User: A lone phenylalanine stands out in the loop at this site on the target, the S23 ribosomal protein from Candidatus Uhrbacteria. How does the starting nanobody engage it?

Target: MTQLSNASFSAPPQDSELSILLDIKDSYLLWHSFLIHLPRLSRYTLGAKIDNLFTEILELALTAKFTRREEKKIFLETLSRKLDQLKFFITLLWEVKGIDAGKHGQISEKLGTIGRRLGGWIQNISKQLQ

Starting nanobody: QVQLQESGGGLVQAGGSLRLSCAASGRTSSLLSMGWFRQAPGTEREFVAAIRILSEFIYYADSVKGRFTISIDKAKNTVYLQMNSLKPEDTAVYYCAATKSDSWSEDSVYWGQGTQVTVSS

The predicted pose of the binder on its target:
Amino acid sequence: MTQLSNASFSAPPQDSELSILLDIKDSYLLWHSFLIHLPRLSRYTLGAKIDNLFTEILELALTAKFTRREEKKIFLETLSRKLDQLKFFITLLWEVKGIDAGKHGQISEKLGTIGRRLGGWIQNISKQLQ
Amino acid sequence: QVQLQESGGGLVQAGGSLRLSCAASGRTSSLLSMGWFRQAPGTEREFVAAIRILSEFIYYADSVKGRFTISIDKAKNTVYLQMNSLKPEDTAVYYCAATKSDSWSEDSVYWGQGTQVTVSS
Repeated sequence: MTQLSNASFSAPPQDSELSILLDIKDSYLLWHSFLIHLPRLSRYTLGAKIDNLFTEILELALTAKFTRREEKKIFLETLSRKLDQLKFFITLLWEVKGIDAGKHGQISEKLGTIGRRLGGWIQNISKQLQ
Repeated sequence: QVQLQESGGGLVQAGGSLRLSCAASGRTSSLLSMGWFRQAPGTEREFVAAIRILSEFIYYADSVKGRFTISIDKAKNTVYLQMNSLKPEDTAVYYCAATKSDSWSEDSVYWGQGTQVTVSS
């Protein structure tokens, strides 16, 4: 199989705000597949907390998408803070053996990507408001 | 490494239908999306359809909306392209593609070898 470096092709349509929203949604779907197999001790405690943070993050991303540009930053900064909390609790779940290292790695990689894209979104809005 | 195996190409009359399949194998767990591109002689390889594997969110090129349907069997890591109401301008080599990146950058895209679709008038 040949990977076409620098080959000319038309790419799928891109919408950066939609892409971040889909990344968060994909991350939740992956998380949900872990949640249904969590030990009972973790499922209704730490698992529930993580699930709430995920849905709050998704809610904030939706709100930011449909909010005026000058008002988006507040929602995105709140999202960023909750994303950091989510990363912390995902790691804590791994430390108490609620998920294995493979699962932890998969979800952490996705959350890292979201963080980098979110940082870019916040920076872009900050430049436009100057 | 990801390997893509396409099937289902062929010759069909205008107005007809054809179904393409693409099975992904190898290190597929990091893939974000799979899809289809096509290339007619003397043209740039152009996007046709793509699907995000987890959410099954779908993108179509404007030229195929309403005629083509992409779907996925996650258990088999296999994507399908149902092509209906085919036109002579749909004649091309169809390439399966898979990517780890929403940007579809060249270093993140895996390609199949292609399958010929020929639509006669």

Advisor: All structures and outcomes here are model predictions, so experiments might show different effects on binding. With each chain numbered sequentially, that residue is target F9, and it lies against binder framework residues F37, E44, R45 and W111. The binder's CDR2 meets the helix carrying target L22, D23 and D26. Each trial edits the template, meaning the best design so far.

User: What does S55G+Y59P do in CDR2? Binder S55 rests on target K25 and hydrogen-bonds to D26, while binder Y59 grazes target P13 and L22.

Advisor: It greatly underperforms in silico, with no reliable pose. Glycine removes a hydroxyl and proline may distort the strand, but their effects cannot be separated.

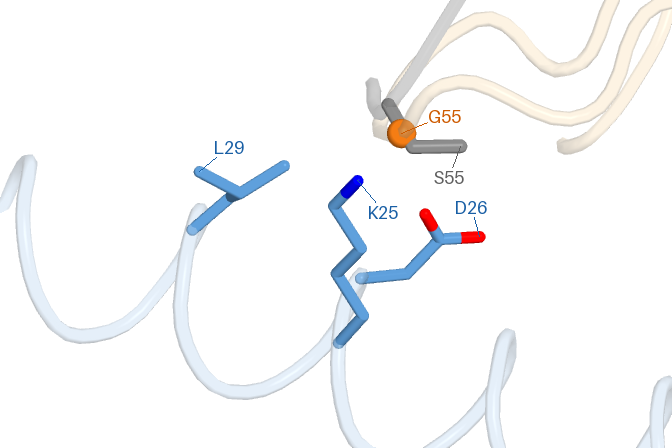
S55G is overlaid on the earlier pose near target K25, D26 and L29, with the old side chain gray, the new orange and target residues blue. Only one of the repeated predictions is pictured each time, with dashes for its possible hydrogen bonds; the text follows the consensus of the predictions, so the two can differ.

User: And L54F? Binder L54, also in CDR2, lies against target D26.

Advisor: This edit is predicted to be strongly deleterious. No dependable complex emerges, perhaps because a rigid ring fits poorly beside that aspartate.

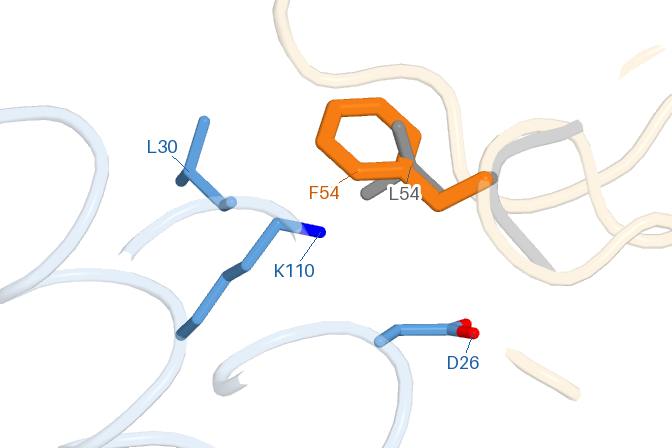
L54F is shown with target D26, L30 and K110.

User: What about F57E+E106I? Binder F57 covers target L18 and L22, and binder E106, in CDR3, meets target L4 and N6.

Advisor: The pair is far inferior by the score, and its placement is uncertain. Setting a charge against two leucines is plausibly costly, though E106I may contribute.

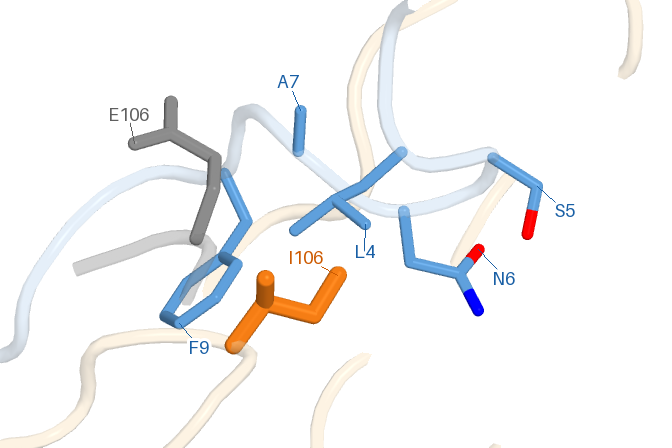
E106I is shown with target L4, S5, N6, A7 and F9.

User: How does W104M+E106H fare? In CDR3, binder W104 sits on target P12, and binder E106 on target L4 and N6.

Advisor: It underperforms in silico. The pose shifts: binder M104 reaches target R116, binder H106 has no stable partner, and the framework rearranges around target F9. The tryptophan ring may help hold the target's loop in place.

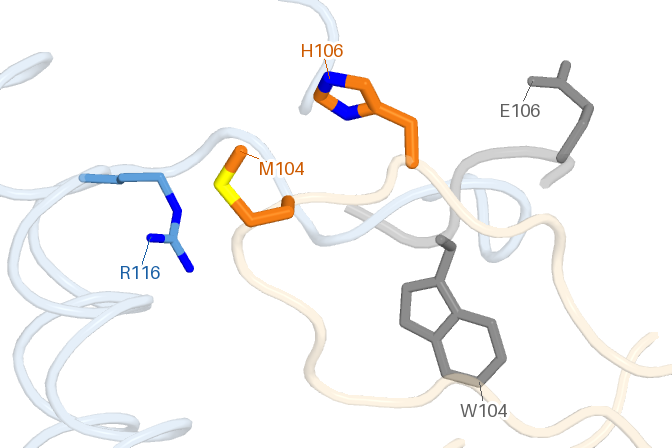
W104M+E106H is shown with target R116, the old binder overlaid on the new pose.

User: What happens with R52K? Binder R52, in CDR2, leans on target L22 and forms salt bridges with D23 and D26, close to the target's positive R117.

Advisor: The prediction is strongly deleterious, with no trustworthy pose. Lysine keeps the charge, so arginine's reach and broad guanidinium group probably matter for engaging both aspartates.

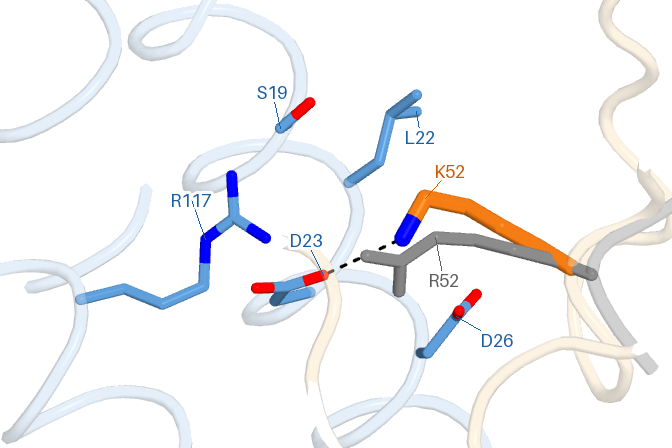
R52K is shown with target S19, L22, D23, D26 and R117.

User: And V109I? Binder V109, in CDR3, has no consistent target contact.

Advisor: It is predicted to be neutral and is not kept. Isoleucine reaches target F9, but may add little to a ring the framework already covers.

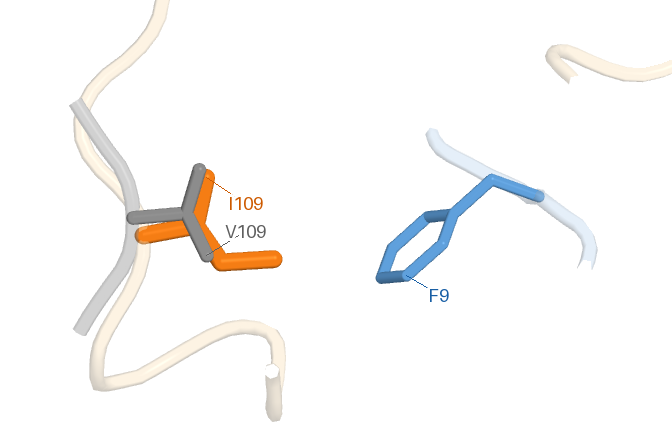
V109I is shown with target F9.

User: What of S29L+S103D? Binder S29, in CDR1, lacks a steady partner, while the backbone of binder S103, in CDR3, hydrogen-bonds to target Q14.

Advisor: It is about level by the score, so the template stays. The leucine brushes target Q106 and the aspartate target R117, while backbone hydrogen bonds to target Q14 and S10 drop out. Small gains and losses may cancel.

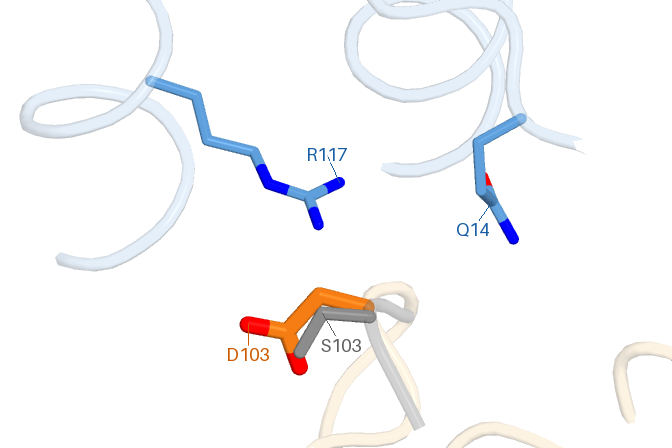
S103D is shown with target Q14 and R117.

User: How about F57H+K100P? Binder F57 covers target L18 and L22, whereas binder K100, in CDR3, makes no lasting contact.

Advisor: This trial is inferior by the score. Histidine retains only target L22, and proline finds no partner. Either reduced hydrophobic cover or a constrained CDR3 could be responsible.

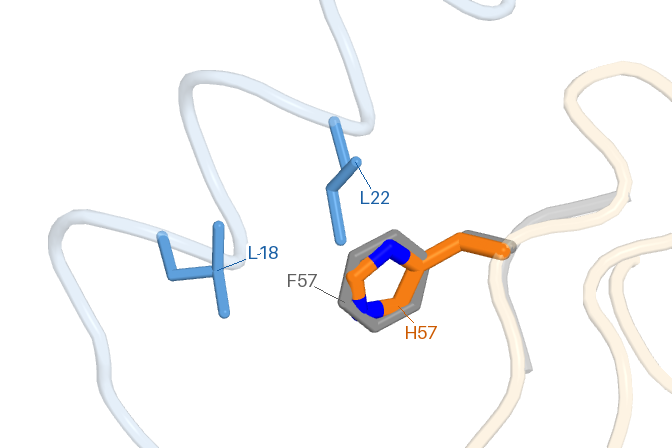
F57H is shown with target L18 and L22.

User: And S101N+S103E in CDR3? Binder S101 has no regular partner, and binder S103 has its backbone bond to target Q14.

Advisor: The pair outperforms in silico and becomes the template. The asparagine makes no steady contact, and the glutamate only skims target R117. Charge attraction may help, but the contacts do not really explain the gain.

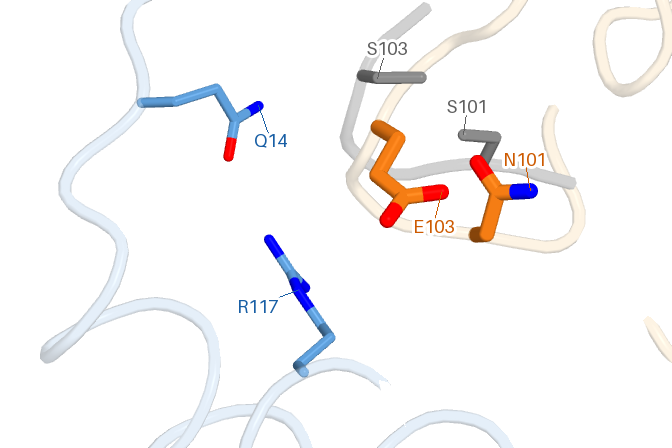
S101N+S103E is shown with target Q14 and R117.

User: What does L32N+S55H do? In this template, binder L32 in CDR1 touches target D26, while binder S55 meets target K25 and hydrogen-bonds to D26.

Advisor: It is far inferior by the score. Both new residues hydrogen-bond to target D26, and histidine also spreads across target L22, K25 and L29. However, binder position 55 loses its backbone bond to target D26, and binder D102 its bond to target S19. Precise geometry may matter more than added contact.

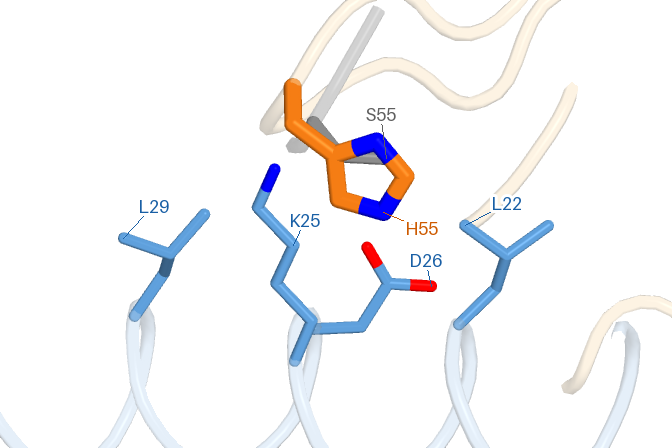
S55H is shown with target L22, K25, D26 and L29.

User: And F57Y, where the binder's ring covers target L18 and L22?

Advisor: The prediction is neutral, leaving the template unchanged. Tyrosine covers the same leucines, suggesting that the ring does the work and the hydroxyl is tolerated.

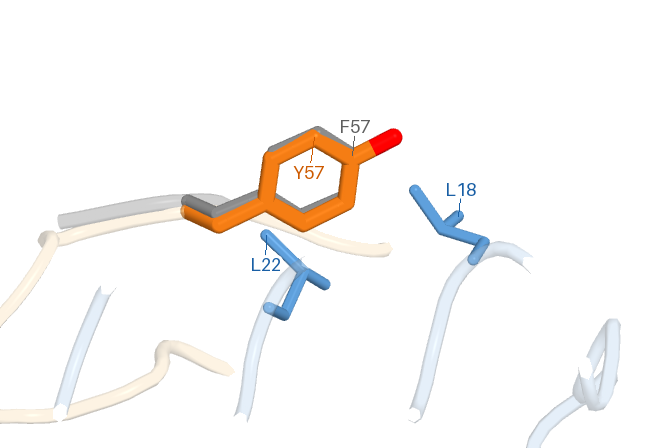
F57Y is shown with target L18 and L22.

User: What about E106W+V109W? Binder E106 now only brushes target L4, S5, A7 and F9, and binder V109 grazes target F9.

Advisor: Together they underperform in silico. Binder W106 settles on target S5 and F9, while binder W109 finds no stable partner. Some framework contacts with target F9, S10 and P12 disappear, so the added bulk may dislodge the loop.

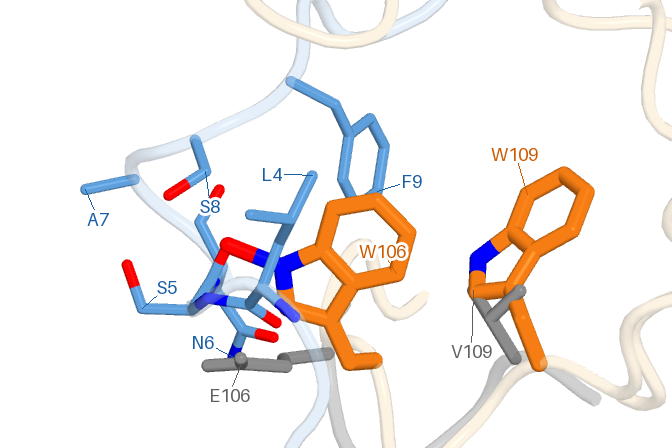
E106W+V109W is shown with target L4, S5, N6, A7, S8 and F9.

User: How does W104M fare alone? Binder W104 still rests on target P12.

Advisor: It is predicted to be strongly deleterious, and no credible pose remains. A flexible methionine probably cannot replace the flat aromatic face that suits proline.

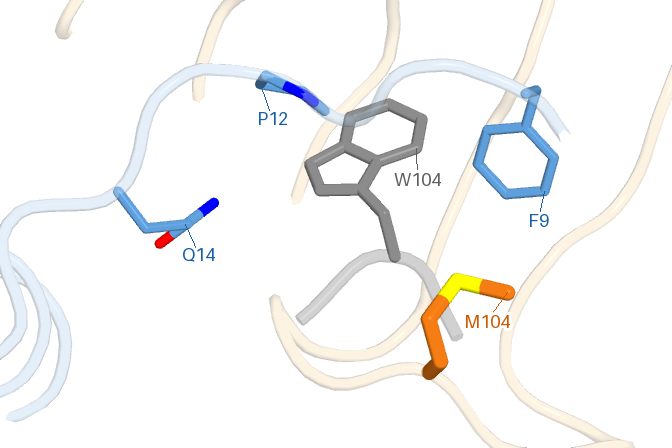
W104M is overlaid on the earlier pose near target F9, P12 and Q14.

User: And F57Y+D102F? Binder F57 covers target L18 and L22. Binder D102, in CDR3, hydrogen-bonds to target Q14 and S19 and forms a salt bridge with R117.

Advisor: This design is superior by the score, and both edits enter the template. Tyrosine keeps target L22, while binder F102 lies against target D23, K110, T113 and I114. Since F57Y alone is neutral, D102F probably drives the gain, its ring burying surface between helices that may be worth more than the lost polar bonds.

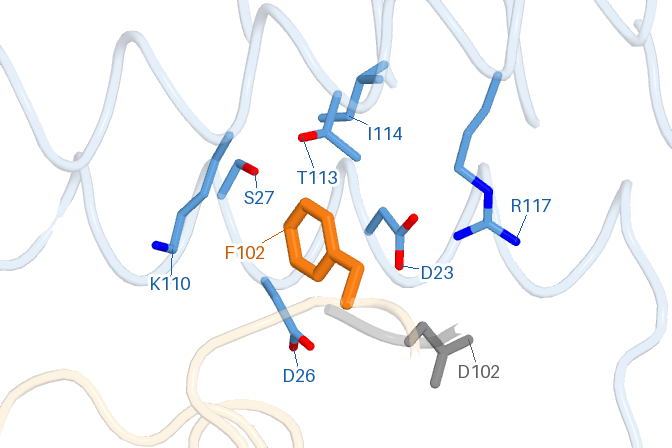
D102F is shown with target D23, D26, S27, K110, T113, I114 and R117.

User: What of R52S+Y59W? Binder R52 touches target L22 and bridges D23 and D26, while binder Y59 skims target P13 and L22.

Advisor: It underperforms by a wide margin in silico, without a reliable placement. Serine cannot form those salt bridges, a likely cause, although the tryptophan may also interfere.

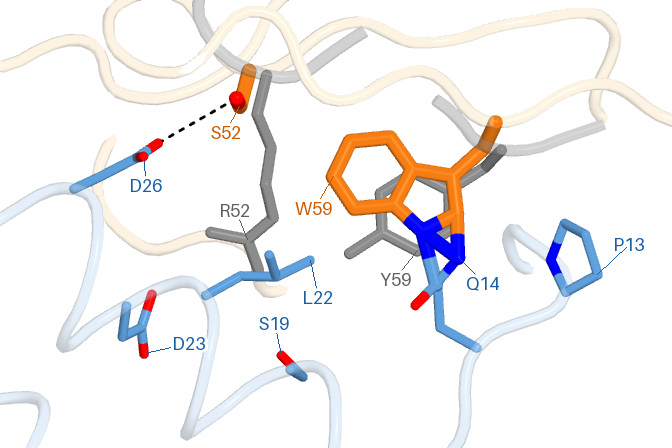
R52S+Y59W is shown with target P13, Q14, S19, L22, D23 and D26.

User: And R52F+Y110N? Binder R52 has those same partners, and binder Y110, in CDR3, rests on target L4.

Advisor: The result is far inferior by the score, with the pose unresolved. Phenylalanine offers bulk but no charge for the aspartates, and losing the tyrosine may add to the cost.

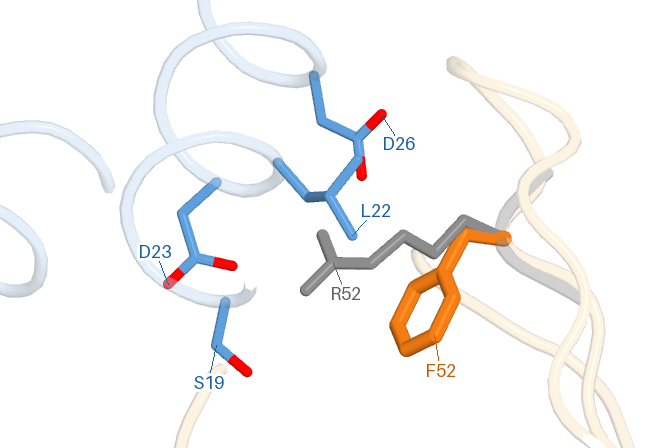
R52F is overlaid on the earlier pose near target S19, L22, D23 and D26.

User: What does L32S do? Binder L32 now lies against target K110.

Advisor: It is predicted to be beneficial and joins the template. Serine hardly reaches that lysine, but the backbone of binder S30 now hydrogen-bonds to it, and binder N101 bonds to target E109. A smaller side chain may let neighbouring residues settle closer, despite some packing lost elsewhere.

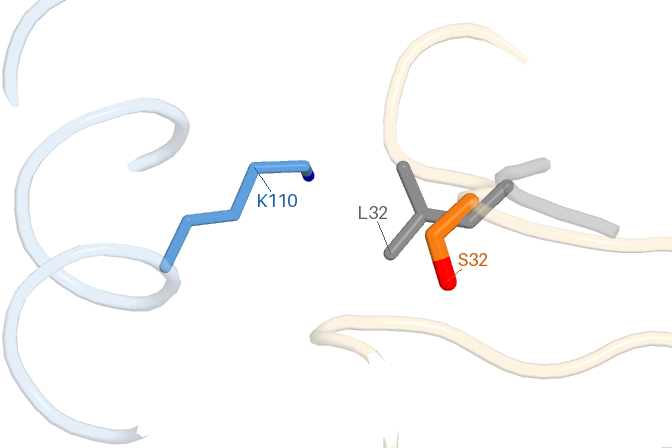
L32S is shown with target K110.

User: And R52A? Binder R52 presses on target L22 and D26 and pairs with the charges of D23 and D26.

Advisor: It heavily underperforms in silico and yields no dependable pose. Alanine removes both reach and charge, consistent with the arginine anchoring this acidic patch.

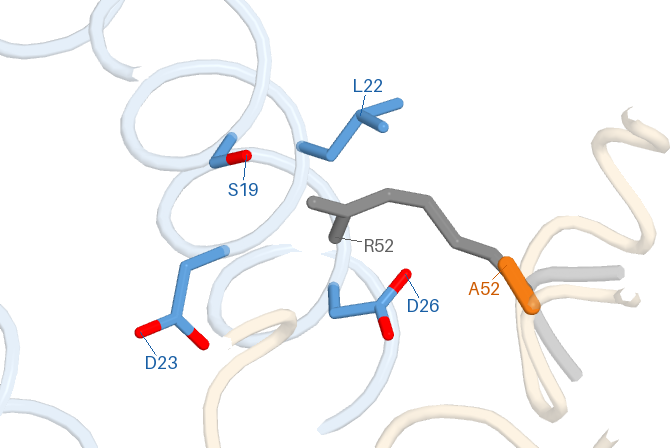
R52A is shown with target S19, L22, D23 and D26.

User: Which design comes out best overall?

Advisor: The template carrying L32S+F57Y+S101N+D102F+S103E is far superior to the start by the score, and its interface is predicted with confidence.

Its sequence is: QVQLQESGGGLVQAGGSLRLSCAASGRTSSLSSMGWFRQAPGTEREFVAAIRILSEYIYYADSVKGRFTISIDKAKNTVYLQMNSLKPEDTAVYYCAATKNFEWSEDSVYWGQGTQVTVSS

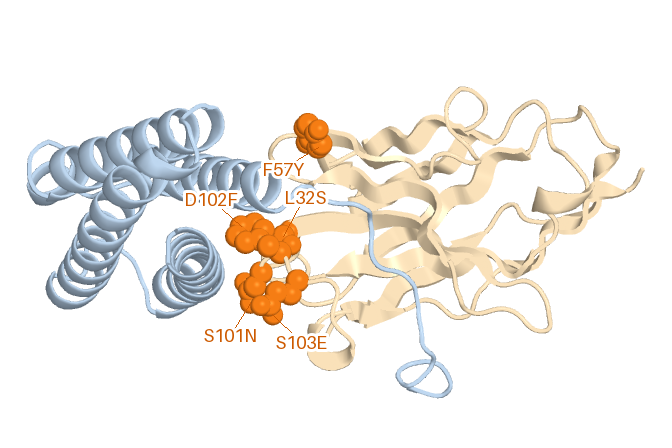
The whole final complex shows the target in pale blue and the binder in pale orange, with side chains that differ from the start as orange spheres.

User: What does this target want from a binder?

Advisor: Along the target's loop from S8 to P13, the predictions favor preserving the framework contacts of binder F37, E44, R45, F47 and W111, with binder W104 on target P12. At the acidic helix, they favor binder R52 bridging target D23 and D26, alongside leucine at binder position 54, probably a small hydrogen-bonding serine at 55, and phenylalanine or tyrosine at 57.

Toward the other helix, they favor a small serine at binder position 32 and a hydrophobic ring at 102. Binder N101 and E103, tried only together, end up pairing with target E109 and R116 respectively.

They disfavor replacing binder R52, even with lysine, trading W104 for methionine, or putting phenylalanine at 54. Less certainly, because the edits come in pairs, they also disfavor glutamate or histidine at binder position 57 and tryptophans at 106 and 109.